The binder covered a mixed surface on the target, a DUF3127 domain-containing protein from the PVC group of bacteria. Exposed strand residues formed the middle of this patch and loops bordered it. Small nonpolar side chains lay beside acidic and basic ones, and stretches of backbone were open to hydrogen bonding. The binder was a nanobody, a single antibody domain that reaches its target mainly through three loops, CDR1 to CDR3.

Target sequence: MAAIYEYTGVVEKVLQLQTFASGFTKRDVVMTDDVGAESKWPNHIAFTFKKDAASMLDTVREGQRAKIRFAIDGREWTNPQGQVKYFTDLTGLKIEVLNADGSSTEPVPAPAEPDFPEDAGAIDDMPF

Starting nanobody sequence: EVQLVESGGGLVQAGGSLRLSCVASGIIISKNTLAWYRQPPGNERDWVATITRKYVIYADSVKGRFTVSRDNAKNTLYLQMNSLEPEDTATYYCWDNDNNIWGQGTLVTVSS

This is the structural model for those sequences.
């Protein structure tokens, strides 16, 4: 039975859906870790949501605090010089927006469209 | 009820500084994950920074120029914006991740 891991952090980037010639699809999300303010070397960790799982990222927004459940996959590749290389993939299984208690909530879309012609200047005058 | 009210927006010349405030009611600001977003003219709302209980994370476009802080006694979130550029022109919003509540925004205009 494959092990399932959890990572908690802030959504840094939600990348575009990629479609390959074989029909395979994937979408990456980049997470930065939830570590102390003194870290000089924050993580930038890509998690890959494959095939049907990619749609889970449709409502996820950069800046949200979230938890990802994922599997760790590994593969080897032999380069033309005969050297074996090893690659690790983090396969996303679920992503959940978190509140301050660590309880999950559904990812939330941006509010109804405040576009610029209606926002011009007047909003700074204490909108209702 | 939870409310967030931004203030401090205005017109500023390039290279200048501005501090935005977001006063919260109905939550304890030190416990929640909060964020600043901005919406440039004619564009989508962009993430600026997120503050958790432990640290702050900034979008690449504002690192080193913008600083987020909170004053727990005043239940207020701040955005200090330095070295402002015309591309920083936007309506700035604070957002409470935990309750999914937005403020109404404050307009910042940076003239060249």
């Amino acid at each position: 039975m494959a092990a399932i891991y959890e990572y908690t952090g802030v959504v840094e980037k939600v990348l575009q859906l990629q479609t390959f010639a074989s029909g395979f699809t994937k979408r990456d999300v980049v997470m930065t870790d939830d570590v102390g303010a003194e870290s000089k070397w924050p993580n930038h960790i890509a998690f890959t949501f494959k095939k049907d799982a990619a749609s889970m990222l449709d409502t996820v927004r950069e800046g949200q605090r979230a938890k990802i459940r994922f599997a760790i996959d590994g593969r080897e590749w032999t380069n033309p010089q005969g050297q074996v290389k090893y690659f690790t993939d983090l396969t996303g299984l679920k992503i959940e927006v978190l509140n301050a208690d660590g309880s999950s909530t559904e990812p939330v879309p941006a509010p109804a469209e405040p576009d610029f012609p209606e926002d011009a200047g007047a909003i700074d005058d204490m909108p209702f | 009820e939870v409310q967030l009210v931004e203030s401090g927006g205005g017109l500023v010349q390039a290279g200048g500084s501005l501090r935005l405030s977001c006063v919260a009611s109905g939550i304890i600001i030190s416990k929640n994950t909060l964020a600043w977003y901005r919406q440039p003219p004619g564009n989508e709302r962009d993430w600026v920074a997120t503050i958790t209980r432990k640290y702050v994370i900034y979008a690449d476009s504002v690192k080193g120029r913008f600083t987020v802080s909170r004053d727990n006694a005043k239940n207020t979130l701040y955005l200090q914006m330095n070295s402002l550029e015309p591309e920083d022109t936007a309506t700035y919003y604070c957002w409470d991740n935990d309750n999914n509540i937005w403020g109404q925004g404050t307009l910042v205009t940076v003239s060249s």

Residues are numbered sequentially along each chain, not by an antibody scheme. Structures and outcomes alike were computed, not measured: a structure prediction model judged the interface of each variant, and the binding changes reflect that judgment.

In the starting model, three CDR2 residues of the binder lined one side of the site. Thr50 packed on target Val10 and hydrogen-bonded to the backbone of target Gly63, Ile57 packed on target Val10 and Thr32, and Tyr55 lay along the target loop from Asp33 to Ala37. In CDR3, binder Trp95 packed on target Arg61 and Gln64, while the Asn97 side chain hydrogen-bonded to the backbone of target Arg65 and Leu98. Framework residues Tyr37 and Trp47 covered target Arg61, Glu62 and Gly63. This design was the first template.

The first candidate carried T52V/I57T, both in CDR2. Binder Thr52 only grazed target Val10, whereas Ile57 packed on target Val10 and Thr32. The interface with the target after T52V/I57T was predicted to be less stable, and the template was kept. The model settled on no reliable pose, so the new contacts could not be read. Exchanging a nonpolar side chain for a polar one at position 57 may have weakened the packing, but the pair alone could not show which mutation mattered.

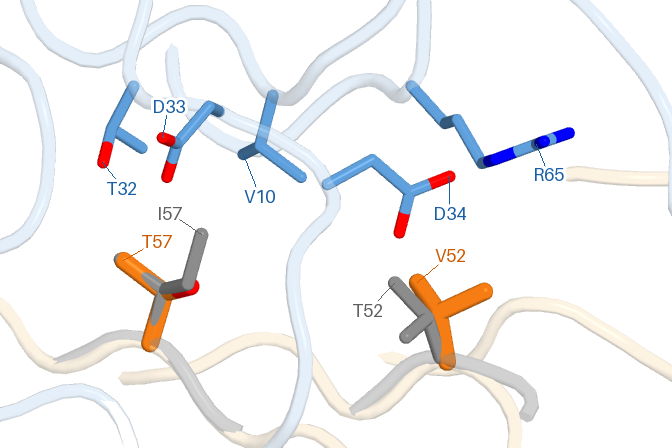
Close-up of T52V/I57T laid onto the template's pose, with the old side chains gray, the new ones orange and target residues, including Val10, Thr32 and Arg65, blue. In every panel, a dashed line is a polar contact in that particular model; some don't hold up in repeat predictions, and the text doesn't count them.

The next candidate carried T52V alone, again replacing the Thr52 that had only brushed target Val10. The takeaway for T52V was that binding was predicted to improve, and it became the template. Val52 packed on target Asp34 and Arg65, perhaps because a nonpolar side chain suited the hydrocarbon part of the arginine. Set against the previous candidate, this result placed the earlier loss on I57T, at least alongside Val52.

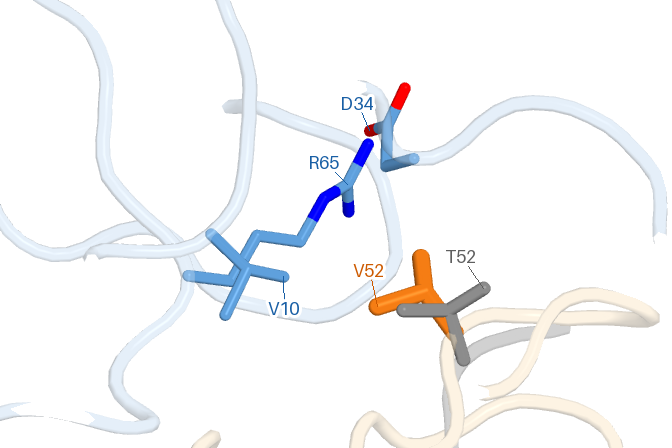
Close-up of T52V with target residues Val10, Asp34 and Arg65.

R53G/Y55W followed, also in CDR2. Binder Arg53 formed a salt bridge with target Asp34 but sat near the like charge of target Arg65, and Tyr55 packed on target Asp33, Asp34 and Val35. Annotation for the binder: R53G/Y55W was predicted to make it bind the target better, and the pair was carried forward. Gly53 made no lasting contact, while Trp55 reached target Val10, Thr32, Asp33, Asp34 and Ala37. The larger aromatic surface may have outweighed the lost salt bridge, though the two mutations were not separated.

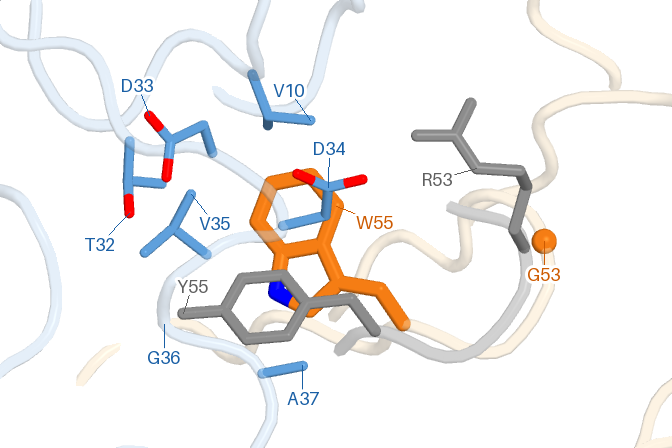
Close-up of R53G/Y55W with target residues Val10, Thr32 and Asp33 to Ala37.

In CDR3, D98M replaced an acidic residue that lightly touched target Leu98, Asn99 and Asp101. Model output for D98M: binding to the target was predicted to be severely impaired, and the template stood. No dependable pose emerged. The contacts did not explain so large a drop, since the aspartate had done little there.

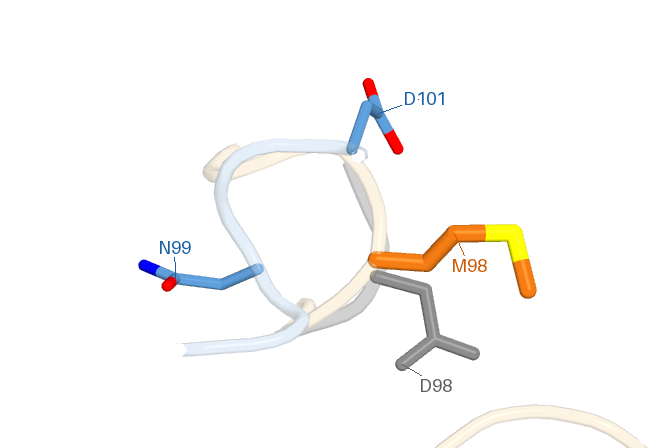
Close-up of D98M laid onto the template's pose, with target residues Asn99 and Asp101.

V56T/D98M combined the same CDR3 mutation with one in CDR2, where binder Val56 had no lasting contact with the target. As for V56T/D98M, binding to the target was predicted to get much worse, and the template was unchanged. The pose was again unreliable. D98M had brought a large loss by itself, so the effect of V56T remained unknown.

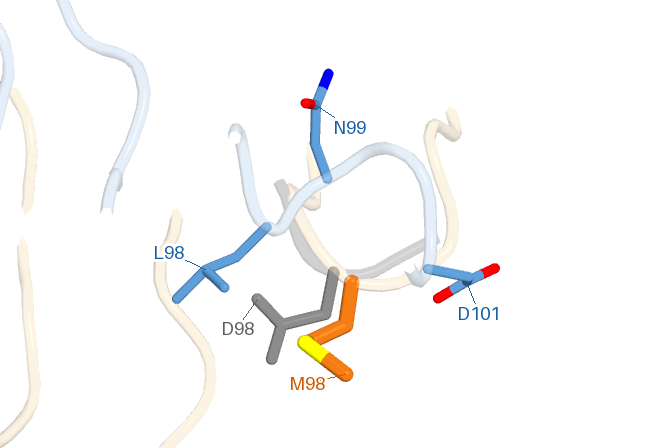
Close-up of D98M from this pair, laid onto the template's pose, with target residues Leu98, Asn99 and Asp101.

N97K/N100Q altered two CDR3 asparagines. The side chain of binder Asn97 hydrogen-bonded to the backbone of target Arg65, and Asn100 skimmed target Arg61 and Asn99. The interface with the target after N97K/N100Q was predicted to be far less stable, and the pair was dropped. With no trustworthy pose, the cause could only be inferred: lysine lacks asparagine's amide and adds positive charge near target Arg65. N100Q may have contributed.

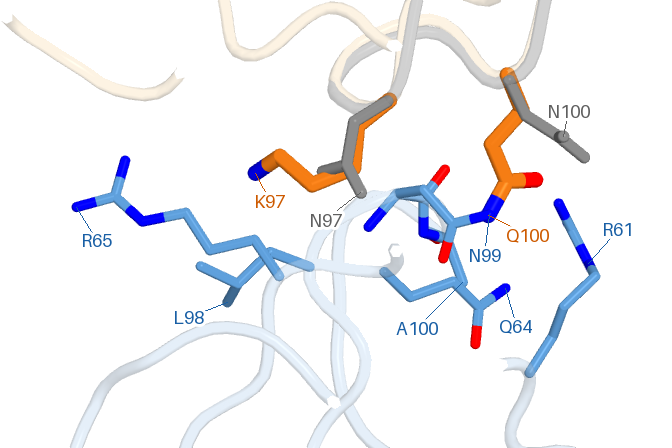
Close-up of N97K/N100Q laid onto the template's pose, with target residues including Arg61, Gln64, Arg65 and Asn99.

I28T/K54T changed one residue in CDR1 and one in CDR2, neither in steady contact with the target. The takeaway for I28T/K54T was that binding was predicted to improve, and both mutations entered the template. The new threonines touched nothing on the target either. The modelled pose shifted, and binder Asn100 now packed on target Asn99, but that small gain did not clearly explain the result.

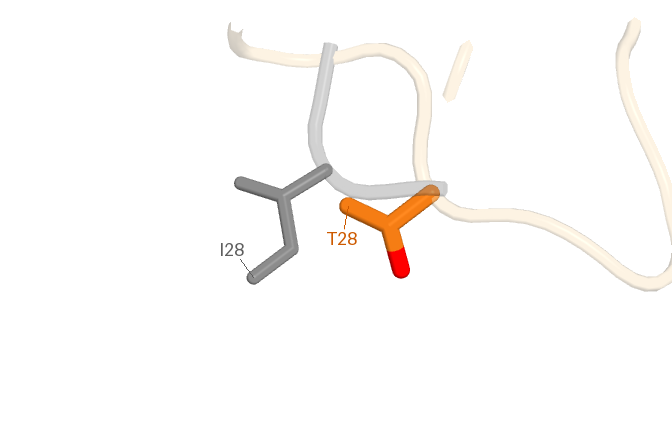
Close-up of I28T, with no target residue near enough to be drawn.

T50Y/N97R placed larger side chains in CDR2 and CDR3. Binder Thr50 packed on target Val10 and hydrogen-bonded to the backbone of target Gly63, while Asn97 bonded to the backbone of target Arg65 and Leu98. Annotation for the binder: T50Y/N97R was predicted to make it bind the target much worse, so the template stayed. No firm pose was found. Added bulk at both positions may have been poorly tolerated, but the shares could not be divided.

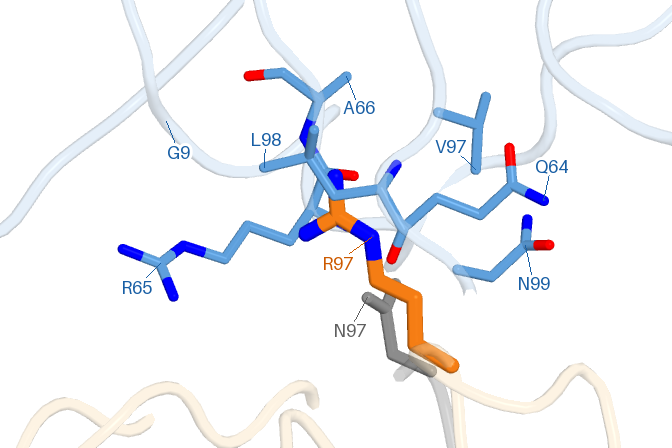
Close-up of N97R laid onto the template's pose, with target residues including Gln64, Arg65 and Leu98.

D98M was then modelled on the newer template, where the backbone of binder Asp98 hydrogen-bonded with the backbone of target Ala100. Model output for D98M: impaired binding to the target was predicted, and the template was retained. This time a pose could be read. Met98 packed on target Asn99, but the pose shifted, and Thr50 and Asn100 lost their packing on target Val10 and Asn99. Those losses may have outweighed the methionine's contact.

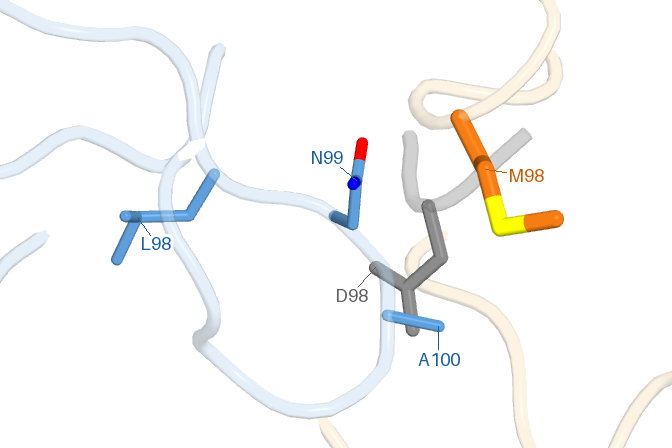
Close-up of D98M on the newer template, with target residues Leu98, Asn99 and Ala100.

T50S/W55L made two CDR2 side chains smaller. Binder Thr50 packed on target Val10 and bonded to the Gly63 backbone, and Trp55 packed on target Val10, Thr32, Asp33 and Asp34. With T50S/W55L, binding to the target was predicted to get much worse, and neither mutation was kept. The pose was not dependable. Serine keeps the hydroxyl but loses a methyl, and leucine loses the aromatic ring, so reduced packing was a plausible cause.

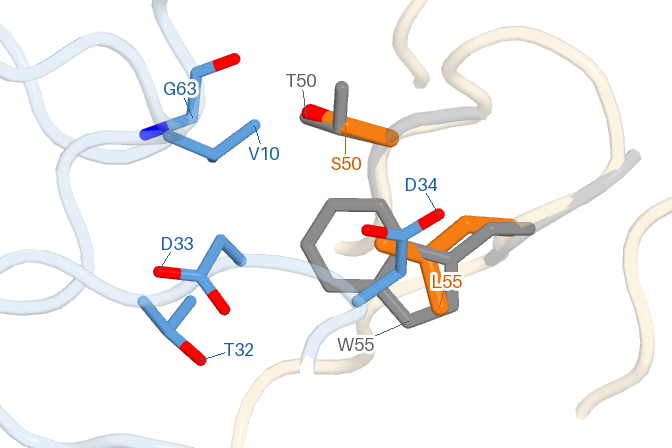
Close-up of T50S/W55L laid onto the template's pose, with target residues including Val10, Thr32, Asp33 and Gly63.

N97E acted alone on the CDR3 asparagine whose side chain bonded to the backbone of target Arg65 and Leu98. The interface with the target after N97E was predicted to be far less stable, and the template was left as it was. No settled pose was available. Glutamate is longer and charged, and either property may have disturbed a site that held a neutral amide.

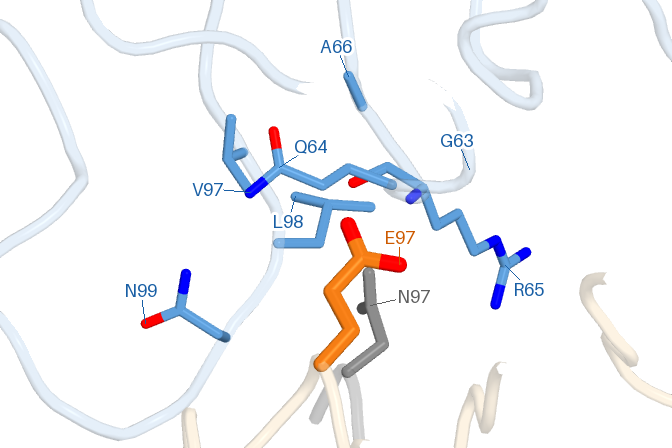
Close-up of N97E laid onto the template's pose, with target residues including Gln64, Arg65 and Leu98.

T33P changed a CDR1 threonine that packed on target Arg65. The takeaway for T33P was that binding was predicted to deteriorate sharply, and Thr33 was retained. The model gave no reliable pose. Proline restricts the backbone, which may have disturbed the loop as well as the contact.

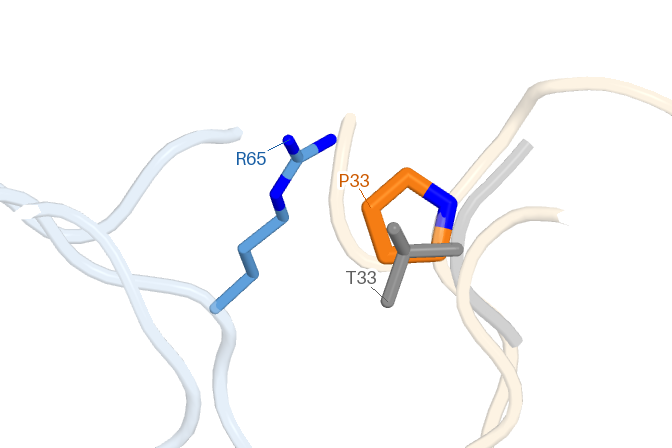
Close-up of T33P laid onto the template's pose, with target residue Arg65.

T33Y/N99R returned to that threonine and added a CDR3 mutation at binder Asn99, which lightly touched target Ala100 and Asp101. Annotation for the binder: T33Y/N99R was predicted to make it bind the target much worse, and the template persisted. No contacts could be assigned with confidence. Both new side chains are much larger, so crowding was possible, but neither mutation was isolated.

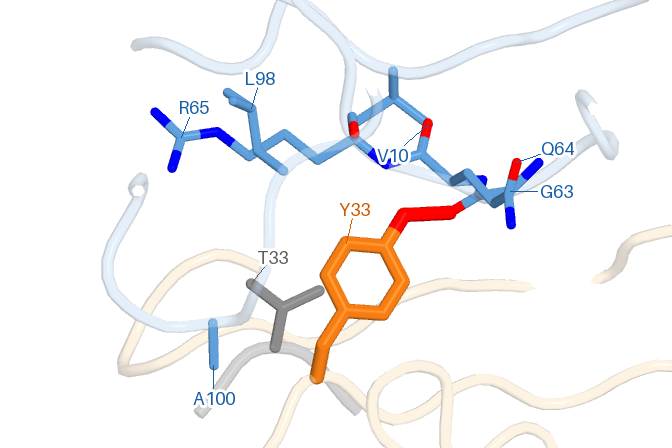
Close-up of T33Y with target residues including Val10, Gln64, Arg65 and Ala100.

W95T/D98M changed two CDR3 residues. Binder Trp95 packed on target Gln64, and the backbone of Asp98 bonded to that of target Ala100. Model output for W95T/D98M: improved binding to the target was predicted, and the pair became part of the template. Thr95 made no steady contact, but Met98 packed on target Val97 and Asn99, and Asn97 gained a backbone hydrogen bond to target Gln64 and packed on it. In the shifted pose, Tyr37 lost its contacts with the Arg61 side chain, and Thr50 its packing on Val10. The smaller Thr95 may have let Met98 fit, since D98M alone had been unfavorable on the same template.

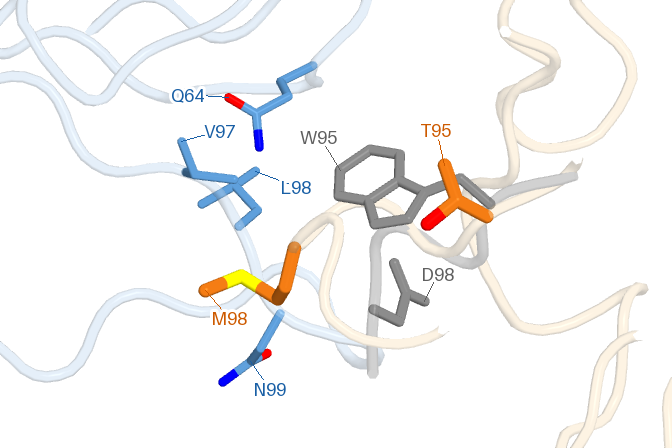
Close-up of W95T/D98M, with the old binder laid onto the new pose and target residues Gln64, Val97, Leu98 and Asn99.

N97D replaced an asparagine that now bonded to target Gln64 through its backbone and to the backbone of target Arg65 and Leu98 through its side chain. As for N97D, binding to the target was predicted to get much worse, and the mutation was not adopted. The pose was unreliable. Aspartate is nearly the same size as asparagine, so its charge, or the loss of the amide, was the likelier problem.

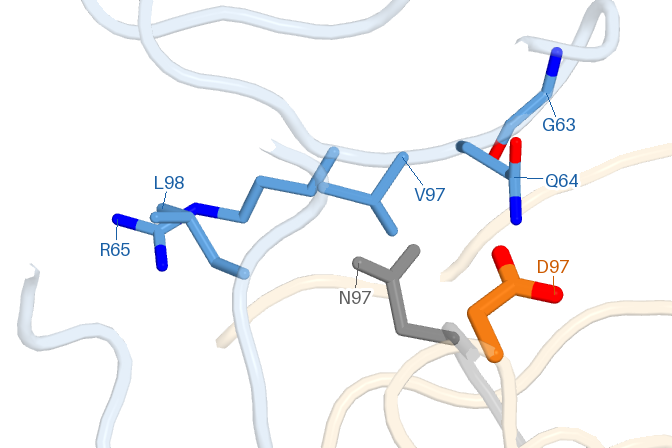
Close-up of N97D laid onto the template's pose, with target residues including Gln64, Arg65 and Leu98.

I57M/N97Y altered CDR2 and CDR3 together. Binder Ile57 packed on target Val10 and Thr32, and Asn97 held the same hydrogen bonds as before. The interface with the target after I57M/N97Y was predicted to be far less stable, so the template remained. No convincing pose resulted. Tyrosine lacks the amide and is much bulkier, which may have been costly, but a contribution from I57M could not be excluded.

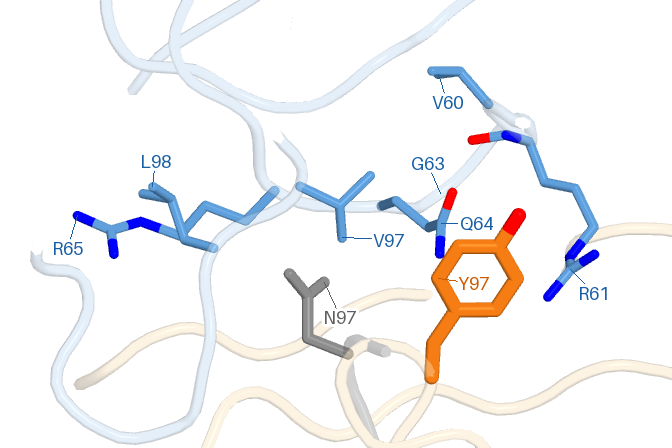
Close-up of N97Y laid onto the template's pose, with target residues including Arg61, Gln64, Arg65 and Leu98.

N32K/I57V paired a CDR1 residue that brushed target Ala100 with the CDR2 isoleucine on target Val10 and Thr32. The takeaway for N32K/I57V was that binding was predicted to deteriorate greatly, and the pair was rejected. The new contacts could not be resolved. Valine is slightly smaller than isoleucine and lysine adds a charge; either may have mattered.

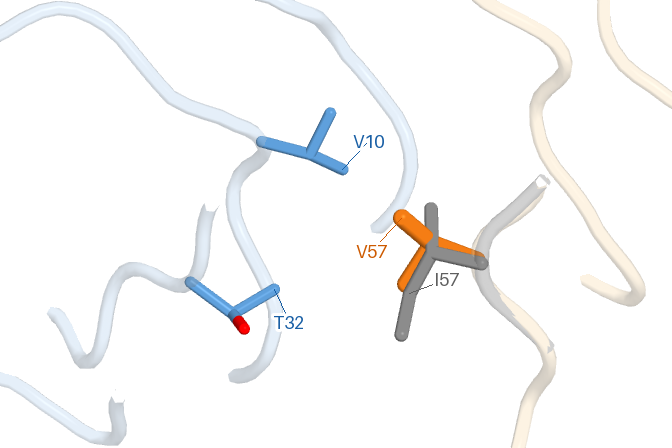
Close-up of I57V laid onto the template's pose, with target residues Val10 and Thr32.

The best design overall was therefore the template formed by W95T/D98M, which also carried T52V, R53G/Y55W and I28T/K54T. Its binding was predicted to be far better than that of the starting nanobody, although the model was only moderately confident in the interface.

Final nanobody sequence: EVQLVESGGGLVQAGGSLRLSCVASGITISKNTLAWYRQPPGNERDWVATIVGTWVIYADSVKGRFTVSRDNAKNTLYLQMNSLEPEDTATYYCTDNMNNIWGQGTLVTVSS

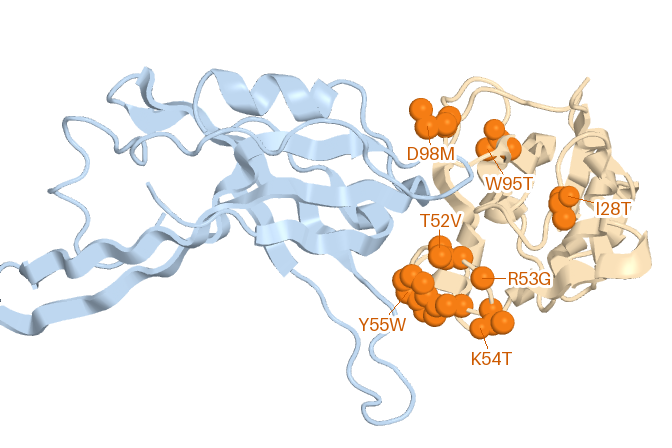
The whole final complex, with the target pale blue, the binder pale orange and the side chains that differ from the start shown as orange spheres.

Taken together, the predictions favored a binder that met this target with a nonpolar and aromatic CDR2 and a neutral, amide-bearing CDR3 tip. Position 97 gave the most consistent lesson. Asn97 bonded to the backbone of target Arg65 and Leu98, and every replacement was predicted to be much worse, whether acidic, basic or aromatic; the two acidic ones were tried alone. Position 57 favored isoleucine against target Val10 and Thr32. Threonine was unfavorable there, while methionine and valine were seen only in failing pairs. At position 55, a broad aromatic side chain appeared to suit the target surface from Val10 to Asp34, and at position 52 a small nonpolar one suited target Arg65. Thr50 and Thr33 were best left alone, though of their replacements only T33P was tested by itself. Position 98 depended on its surroundings: methionine was predicted to help only together with W95T, and W95T was never modelled alone. The gain from I28T/K54T came without direct contacts and offers no clear rule. What the predictions most advised against was charge or bulk at position 97, and polarity at position 57.